Client: One glutamate stands out on my target, the acyl carrier protein from Bacteroidota: it sits in an acidic loop and meets both chains of my antibody Fv.

The target sequence is MKEELLYKIAEILEEDEITIEDELNGFDEWDSLTGLSIIALVDSEYNKTLSNEQIKQFVTVGDLVAFILE

The starting design is VH: EVQLVESGGGLMRPGGSLKLSCAASGFTISSNVMSWVRQTPEKRLEWVAYITGIGAATYYADTEKGRFTISRDNAKNTLYLQLSSLKIEDTAMYYCVRYDTDKNTFDYWGQGTSVTVSS VL: DIKMTQSPSSMYASLGERVTFTCKASQDVRDVVSWFQQRPGKSPKTLIYRASNLADGVPSRFSGSGSGQDYSLTISSLEYEDMGVYFCLQLRRLPWTFGGGTKLELK

Structure prediction before any mutation:
Amino acid sequence: MKEELLYKIAEILEEDEITIEDELNGFDEWDSLTGLSIIALVDSEYNKTLSNEQIKQFVTVGDLVAFILE
Amino acid sequence: EVQLVESGGGLMRPGGSLKLSCAASGFTISSNVMSWVRQTPEKRLEWVAYITGIGAATYYADTEKGRFTISRDNAKNTLYLQLSSLKIEDTAMYYCVRYDTDKNTFDYWGQGTSVTVSS
Amino acid sequence: DIKMTQSPSSMYASLGERVTFTCKASQDVRDVVSWFQQRPGKSPKTLIYRASNLADGVPSRFSGSGSGQDYSLTISSLEYEDMGVYFCLQLRRLPWTFGGGTKLELK
Repeated sequence: MKEELLYKIAEILEEDEITIEDELNGFDEWDSLTGLSIIALVDSEYNKTLSNEQIKQFVTVGDLVAFILE
Repeated sequence: EVQLVESGGGLMRPGGSLKLSCAASGFTISSNVMSWVRQTPEKRLEWVAYITGIGAATYYADTEKGRFTISRDNAKNTLYLQLSSLKIEDTAMYYCVRYDTDKNTFDYWGQGTSVTVSS
Repeated sequence: DIKMTQSPSSMYASLGERVTFTCKASQDVRDVVSWFQQRPGKSPKTLIYRASNLADGVPSRFSGSGSGQDYSLTISSLEYEDMGVYFCLQLRRLPWTFGGGTKLELK
């Protein structure tokens, strides 16, 4: 579950690999469009609602993953 | 106006415990990423921990997990750092800081509270 | 952990001089670097974020540059109030790590 989610997030960010220690805003592709893609992923595959305002509050990949999987 | 006011520092012996407080005003602590940074007597800066607004996720720099605990009281708009099993190397000025996720930086620093650990 | 190296530990300069501080990361930090100033007896103050952006209220004589592993802070014309210690910080990856600082002293 965690590794599968990391893979999907990495695909959205166009990264070969990411770690939970990575800061989200340090990825070149982290923007409004990829944020919408994450929101859609979370809704469709993890059955959770994530708003645009909420996604801006995450610091690291680990923060985002923990929210999605709880 | 954003203000961060630390308190609770003091002189401690090794093995002791101390709880630092940071009273925040001008913003809501529960909606923000908050952090502690310390400055050693040699003037080196060390990131200690952060706590997020969303999900209240916590992360620590200290590899000896369980000695320090970051927390907050939303009703009091106050950030805490619980220091346990204190060591001489924990001697430092402890700063409360606010992290700005959009800018990827600490945008506000408190004035610090001093912790001294000696035999 | 990403190591941030600032060397030398002290610099001497005269008023009006151009001063450049350097900071080297042990790996690519993708411009997620901040610079802080600490005047004697004061808490740190944020000068630059994301390598090159000037923080609110910071004089325009300060500028930041760099990419990858190599980052610089420049004071275009040194003023007396600029005395203090300058720190870099990478915020790309946990644990967040500071450089050792460079103290700026007047000749």

Consultant: With each chain numbered sequentially, that is target Glu23. Nearby lie target Glu21 and Asp22, while the heavy-chain CDR-H2 loop faces a more hydrophobic patch around target Phe58 and Phe67. All structures and binding outcomes here are predictions, with no measured affinities behind them.

Client: What does light-chain p.Leu91Thr do?

Consultant: It comes out far ahead in the prediction and becomes the working design. Both residues at this CDR-L3 position only graze target Glu23. Elsewhere, heavy-chain Tyr99 now packs against Glu23 and heavy-chain Ile54 gains a backbone hydrogen bond to target Gln57, though light-chain Arg92 loses some contacts. The smaller side chain may let its neighbours settle.

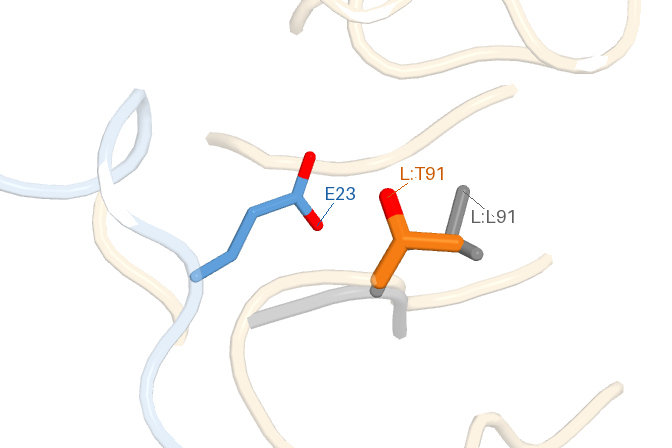
Light-chain p.Leu91Thr beside target Glu23, with the old side chain gray, the new one orange and target residues blue. Here and below, any dashes link polar atoms that lie close in one sampled model; the text counts only contacts that most of the models share.

Client: And light-chain p.Leu94Ser?

Consultant: That is predicted to be severely damaging. This CDR-L3 leucine packs against target Glu21 and Thr60, and its backbone hydrogen-bonds to that of Glu21. With serine, the complex cannot be placed reliably. The leucine's nonpolar bulk may anchor the loop, so it stays.

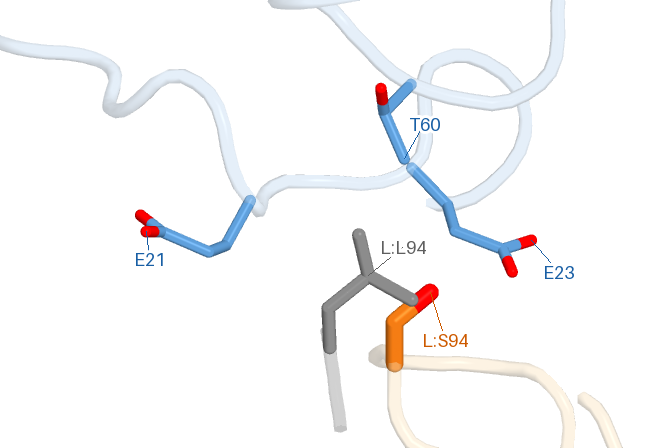
Light-chain p.Leu94Ser with target Glu21, Glu23 and Thr60.

Client: How about heavy-chain p.Ala57Ile?

Consultant: It is predicted to be tolerated, without a clear gain. In CDR-H2, alanine touches target Asp63, and isoleucine also reaches Ala66 and Phe67. The wider contact earns nothing evident, and the working design is unchanged.

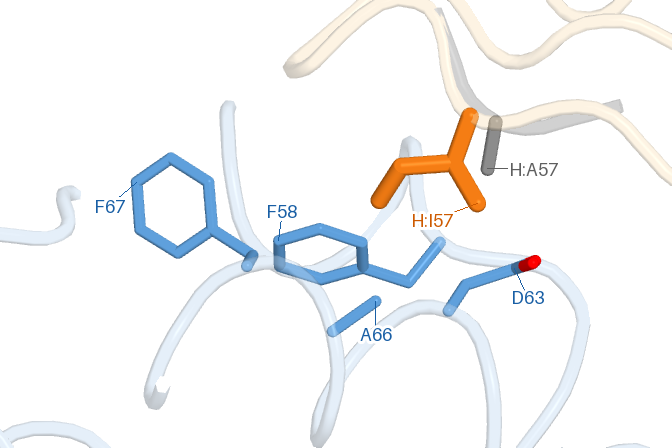
Heavy-chain p.Ala57Ile with target Phe58, Asp63, Ala66 and Phe67.

Client: What happens with heavy-chain p.Gly55Phe?

Consultant: The prediction stays level, so the edit is not kept. This CDR-H2 glycine has no lasting contact, whereas phenylalanine lies against target Leu50, Gln54, Phe58 and Phe67. However, heavy-chain Ile54 loses its hold on both target phenylalanines and its bond to Gln57, so gains and losses may cancel.

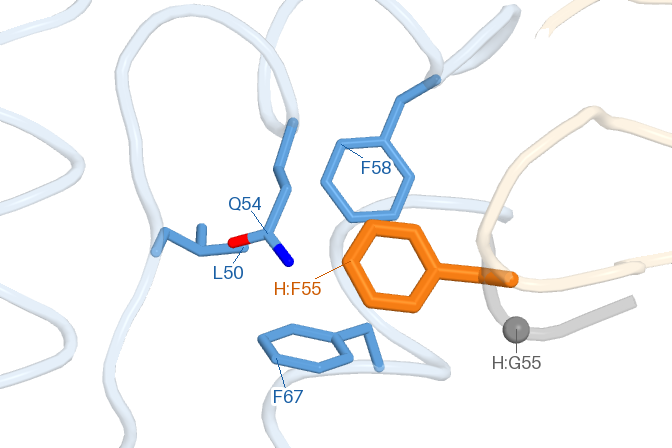
Heavy-chain p.Gly55Phe with target Leu50, Gln54, Phe58 and Phe67.

Client: Suppose I combine heavy-chain p.Ile54Phe/p.Ala57Ile with light-chain p.Val32Leu?

Consultant: The modelled interface improves greatly, and this becomes the working design. Heavy-chain Phe54 keeps the isoleucine's contacts and adds target Leu50, while heavy-chain Ile57 extends from target Asp63 to Phe58 and Ala66. In CDR-L1, Leu32 rests on target Gly26, which valine only brushed, and light-chain Trp96 gains a hydrogen bond to target Glu23. Fuller nonpolar packing plausibly helps, but no single edit can take the credit.

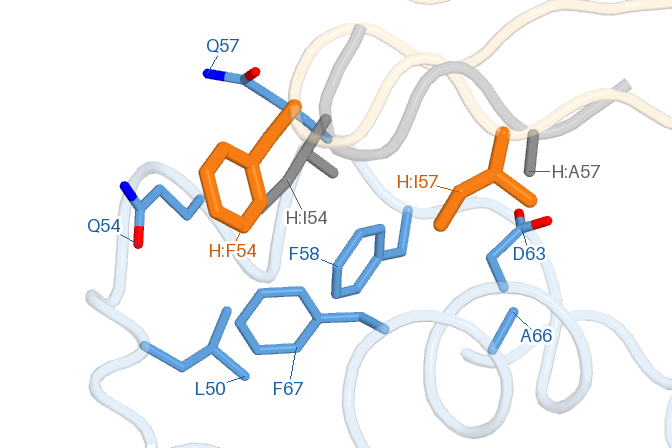
Heavy-chain p.Ile54Phe/p.Ala57Ile with target Leu50, Gln54, Gln57, Phe58, Asp63, Ala66 and Phe67.

Client: And heavy-chain p.Gly55Phe on this background?

Consultant: Here it is predicted to be advantageous and joins the working design. The ring again fills the space glycine leaves by target Leu50, Gln54, Phe58 and Phe67. Heavy-chain Phe54 gives up Leu50, Phe58 and its Gln57 bond but picks up target Glu53, and heavy-chain Ile57 reaches Phe67. The enlarged side chains seem to share the patch, so an edit's value can depend on its neighbours.

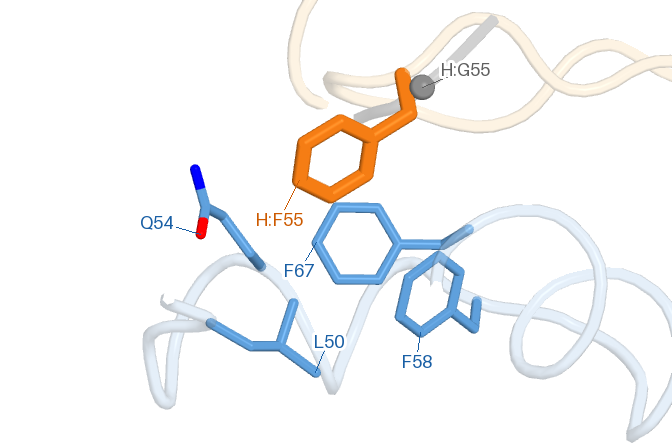
Heavy-chain p.Gly55Phe with target Leu50, Gln54, Phe58 and Phe67.

Client: What about heavy-chain p.Tyr99Phe?

Consultant: The modelled interface deteriorates sharply, and tyrosine stays. Without its hydroxyl, this CDR-H3 ring still touches target Val59 but no longer bonds to or packs against Glu23. Heavy-chain Asn104 also loses its bonds to target Glu23 and Asn25, and heavy-chain Asp102 its bond to Asn25. The hydroxyl appears to hold a polar network together.

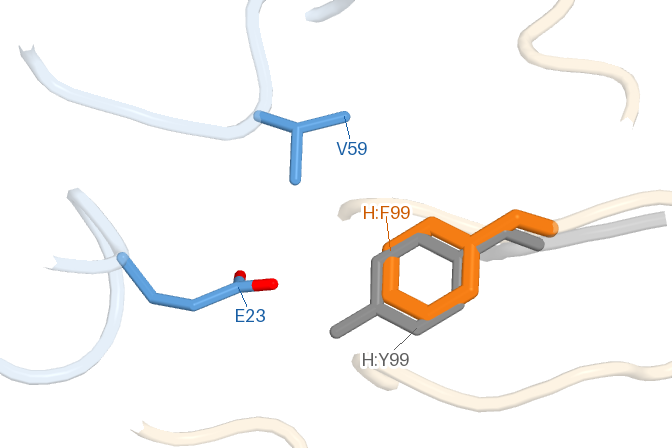
Heavy-chain p.Tyr99Phe with target Glu23 and Val59.

Client: And the same exchange in CDR-H2, heavy-chain p.Tyr59Phe?

Consultant: This mutant is predicted to be neutral and is not adopted. Although Tyr59 bonds to the backbone of target Asp63 in the starting design, it has no stable contact in the working design, so its hydroxyl probably matters little. Phenylalanine rests against target Gly62 and Asp63 without evident benefit.

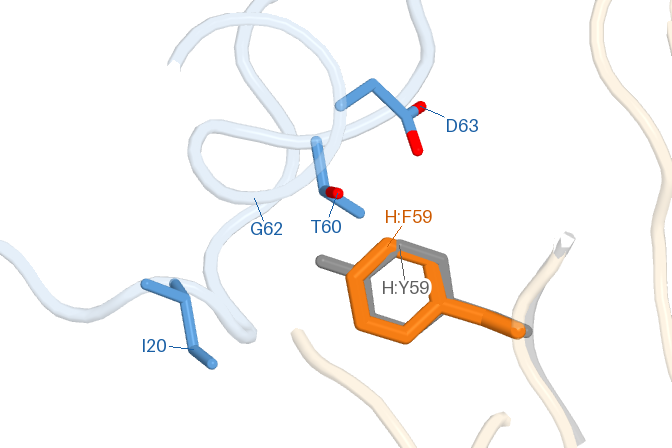
Heavy-chain p.Tyr59Phe with target Ile20, Thr60, Gly62 and Asp63.

Client: How does light-chain p.Arg93Phe fare?

Consultant: It falls far behind in the prediction, so arginine remains. In CDR-L3, the arginine packs against target Glu21 and forms a salt bridge with Asp22. Phenylalanine touches both but cannot pair with their charges, which likely explains the loss. Light-chain Trp96 also loses its bond to target Glu23.

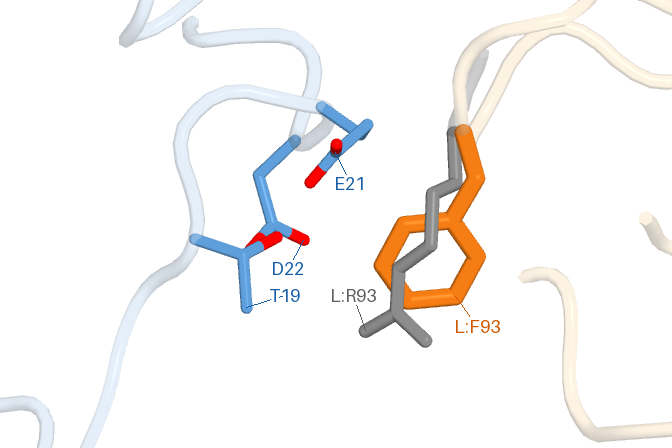
Light-chain p.Arg93Phe with target Thr19, Glu21 and Asp22.

Client: What of heavy-chain p.Gly53Glu?

Consultant: It is predicted to be highly damaging and is dropped. The CDR-H2 glycine scarcely meets target Gln57, while glutamate packs against it and forms a hydrogen bond. Yet heavy-chain Thr52, Ile57 and Tyr99 lose packing on target Asp63, Phe67 and Val59, respectively. The side chain may crowd the loop, or its charge may be unwelcome on an acidic target.

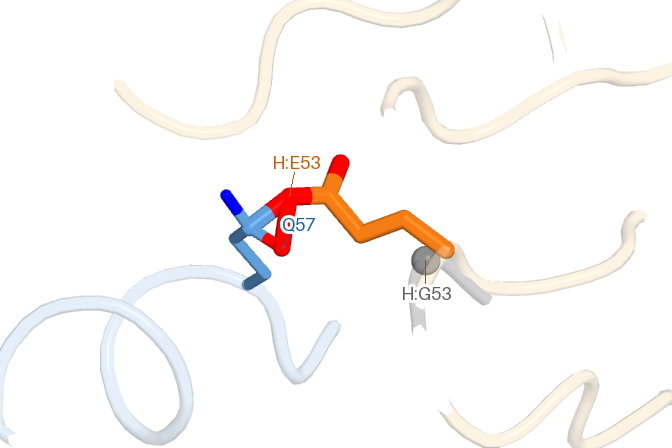
Heavy-chain p.Gly53Glu with target Gln57.

Client: And heavy-chain p.Ile57Thr with light-chain p.Arg50Ser/p.Arg92Tyr?

Consultant: That mutant comes out far behind in the prediction, and none of its edits is kept. Heavy-chain Thr57 bonds to target Asp63 but abandons Phe58, Ala66 and Phe67. In CDR-L2, Ser50 lacks the arginine's bond to the backbone of target Asn25. Light-chain Tyr92 loses both the salt bridge to target Asp22 and the backbone bond to Glu23. Nonpolar packing and positive charge go together, so the blame cannot be divided.

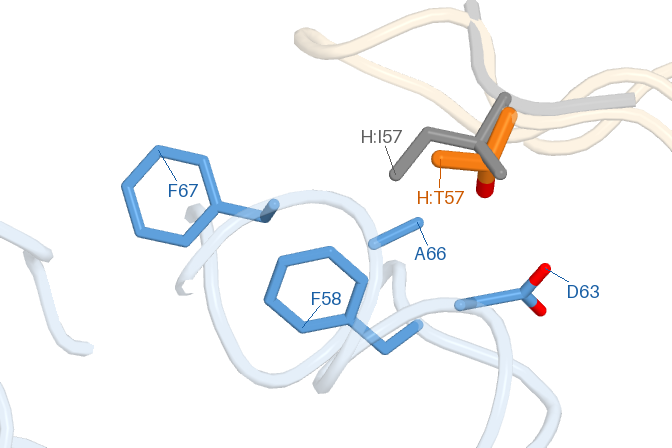
Heavy-chain p.Ile57Thr with target Phe58, Asp63, Ala66 and Phe67.

Client: What does light-chain p.Thr91Tyr give?

Consultant: The modelled interface deteriorates, and threonine stays. Either residue only skims target Glu23, but with tyrosine, heavy-chain Tyr99 stops packing against Glu23, and heavy-chain Thr101 and Asp102 lose backbone bonds to target Asn25. Bulk here may disturb CDR-H3, which would also fit threonine's advantage over leucine.

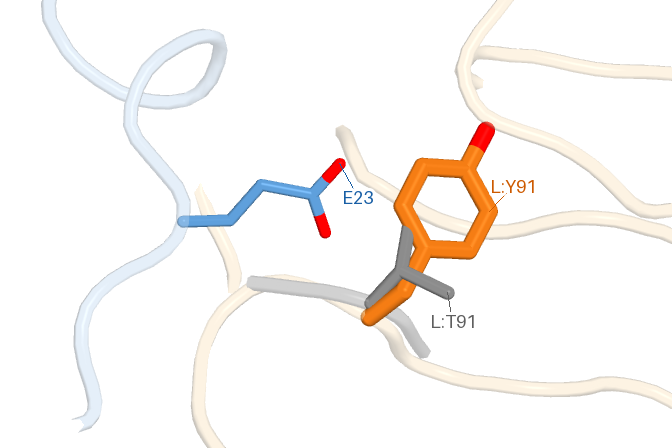
Light-chain p.Thr91Tyr beside target Glu23.

Client: How about light-chain p.Arg92Lys?

Consultant: The prediction hardly moves, and the working design keeps arginine. Lysine preserves the salt bridge to target Asp22 and the backbone bond to Glu23, suggesting that either positive side chain serves.

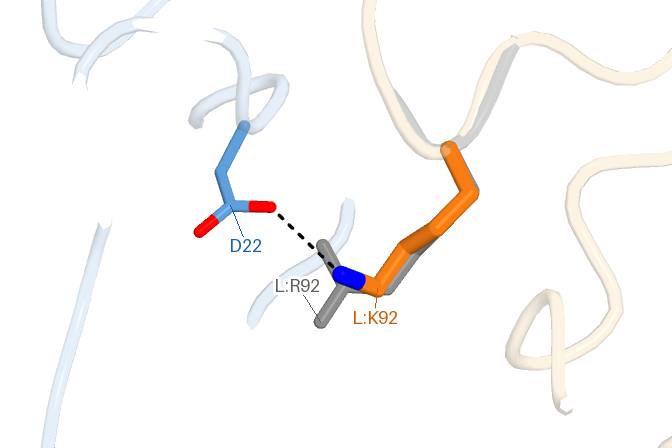
Light-chain p.Arg92Lys with target Asp22.

Client: And light-chain p.Thr91Val?

Consultant: It is predicted to be tolerated but no better, so it is not carried forward. Valine grazes target Glu23 just as threonine does, and light-chain Leu32 gains contact with Glu23. A small, branched shape seems to matter more than the hydroxyl.

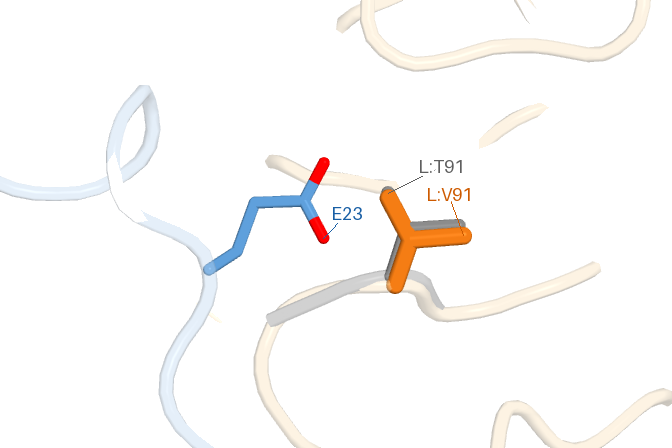
Light-chain p.Thr91Val beside target Glu23.

Client: What about heavy-chain p.Thr101Asp with light-chain p.Arg50Gly/p.Leu94Pro?

Consultant: Together they are predicted to be severely damaging and are set aside. No dependable arrangement of the complex emerges, so the new contacts are unknown. The edits replace CDR-H3 Thr101, which bonds to target Asn25 and the Lys56 backbone, along with light-chain Arg50 and Leu94 and their holds on target Asn25 and Glu21. Added negative charge or proline's missing backbone NH could contribute, but neither is isolated.

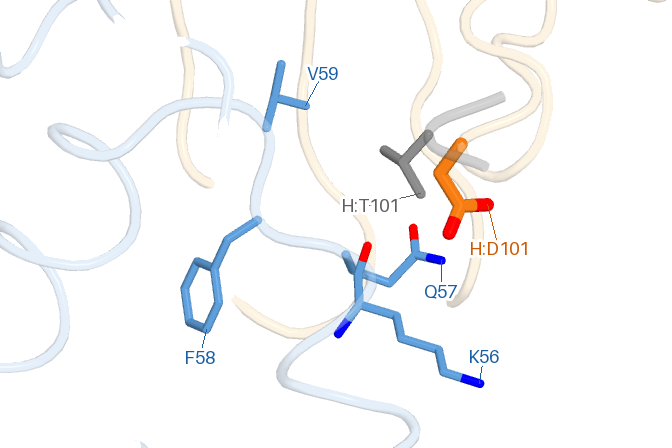
Heavy-chain p.Thr101Asp with target Lys56, Gln57, Phe58 and Val59.

Client: Which design is best overall?

Consultant: The one carrying heavy-chain p.Ile54Phe/p.Gly55Phe/p.Ala57Ile and light-chain p.Val32Leu/p.Leu91Thr. It comes out far ahead of the start in the prediction, with a confidently modelled interface.

Its sequence is VH: EVQLVESGGGLMRPGGSLKLSCAASGFTISSNVMSWVRQTPEKRLEWVAYITGFFAITYYADTEKGRFTISRDNAKNTLYLQLSSLKIEDTAMYYCVRYDTDKNTFDYWGQGTSVTVSS VL: DIKMTQSPSSMYASLGERVTFTCKASQDVRDLVSWFQQRPGKSPKTLIYRASNLADGVPSRFSGSGSGQDYSLTISSLEYEDMGVYFCLQTRRLPWTFGGGTKLELK

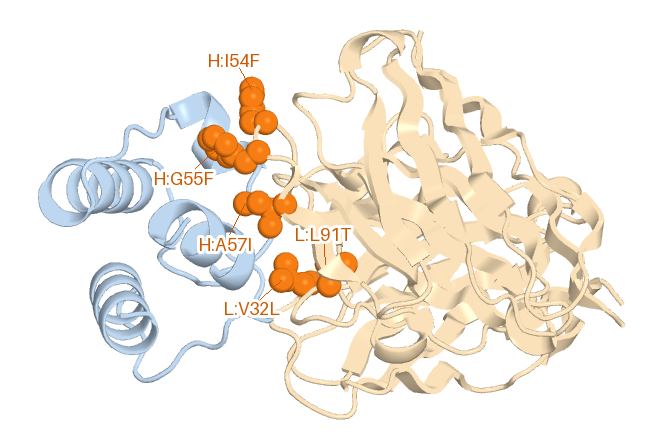
The whole final complex, with the target pale blue, the binder pale orange and side chains that differ from the start as orange spheres.

Client: So what does this target want from a binder?

Consultant: At the acidic loop, the predictions favor positive side chains at light-chain 92 and 93 facing target Asp22, and hydrogen-bond partners for Glu23 and Asn25, notably heavy-chain Tyr99 with its hydroxyl. They favor leucine at light-chain 94, against target Glu21 and Thr60, and a small branched residue at light-chain 91. Over the patch around target Leu50, Phe58 and Phe67, they favor large nonpolar residues working together at heavy-chain 54, 55 and 57, a combination seen alongside light-chain Leu32. They argue against glutamate at heavy-chain 53, bulk at light-chain 91, and giving up the loop's charged or polar partners merely to add packing.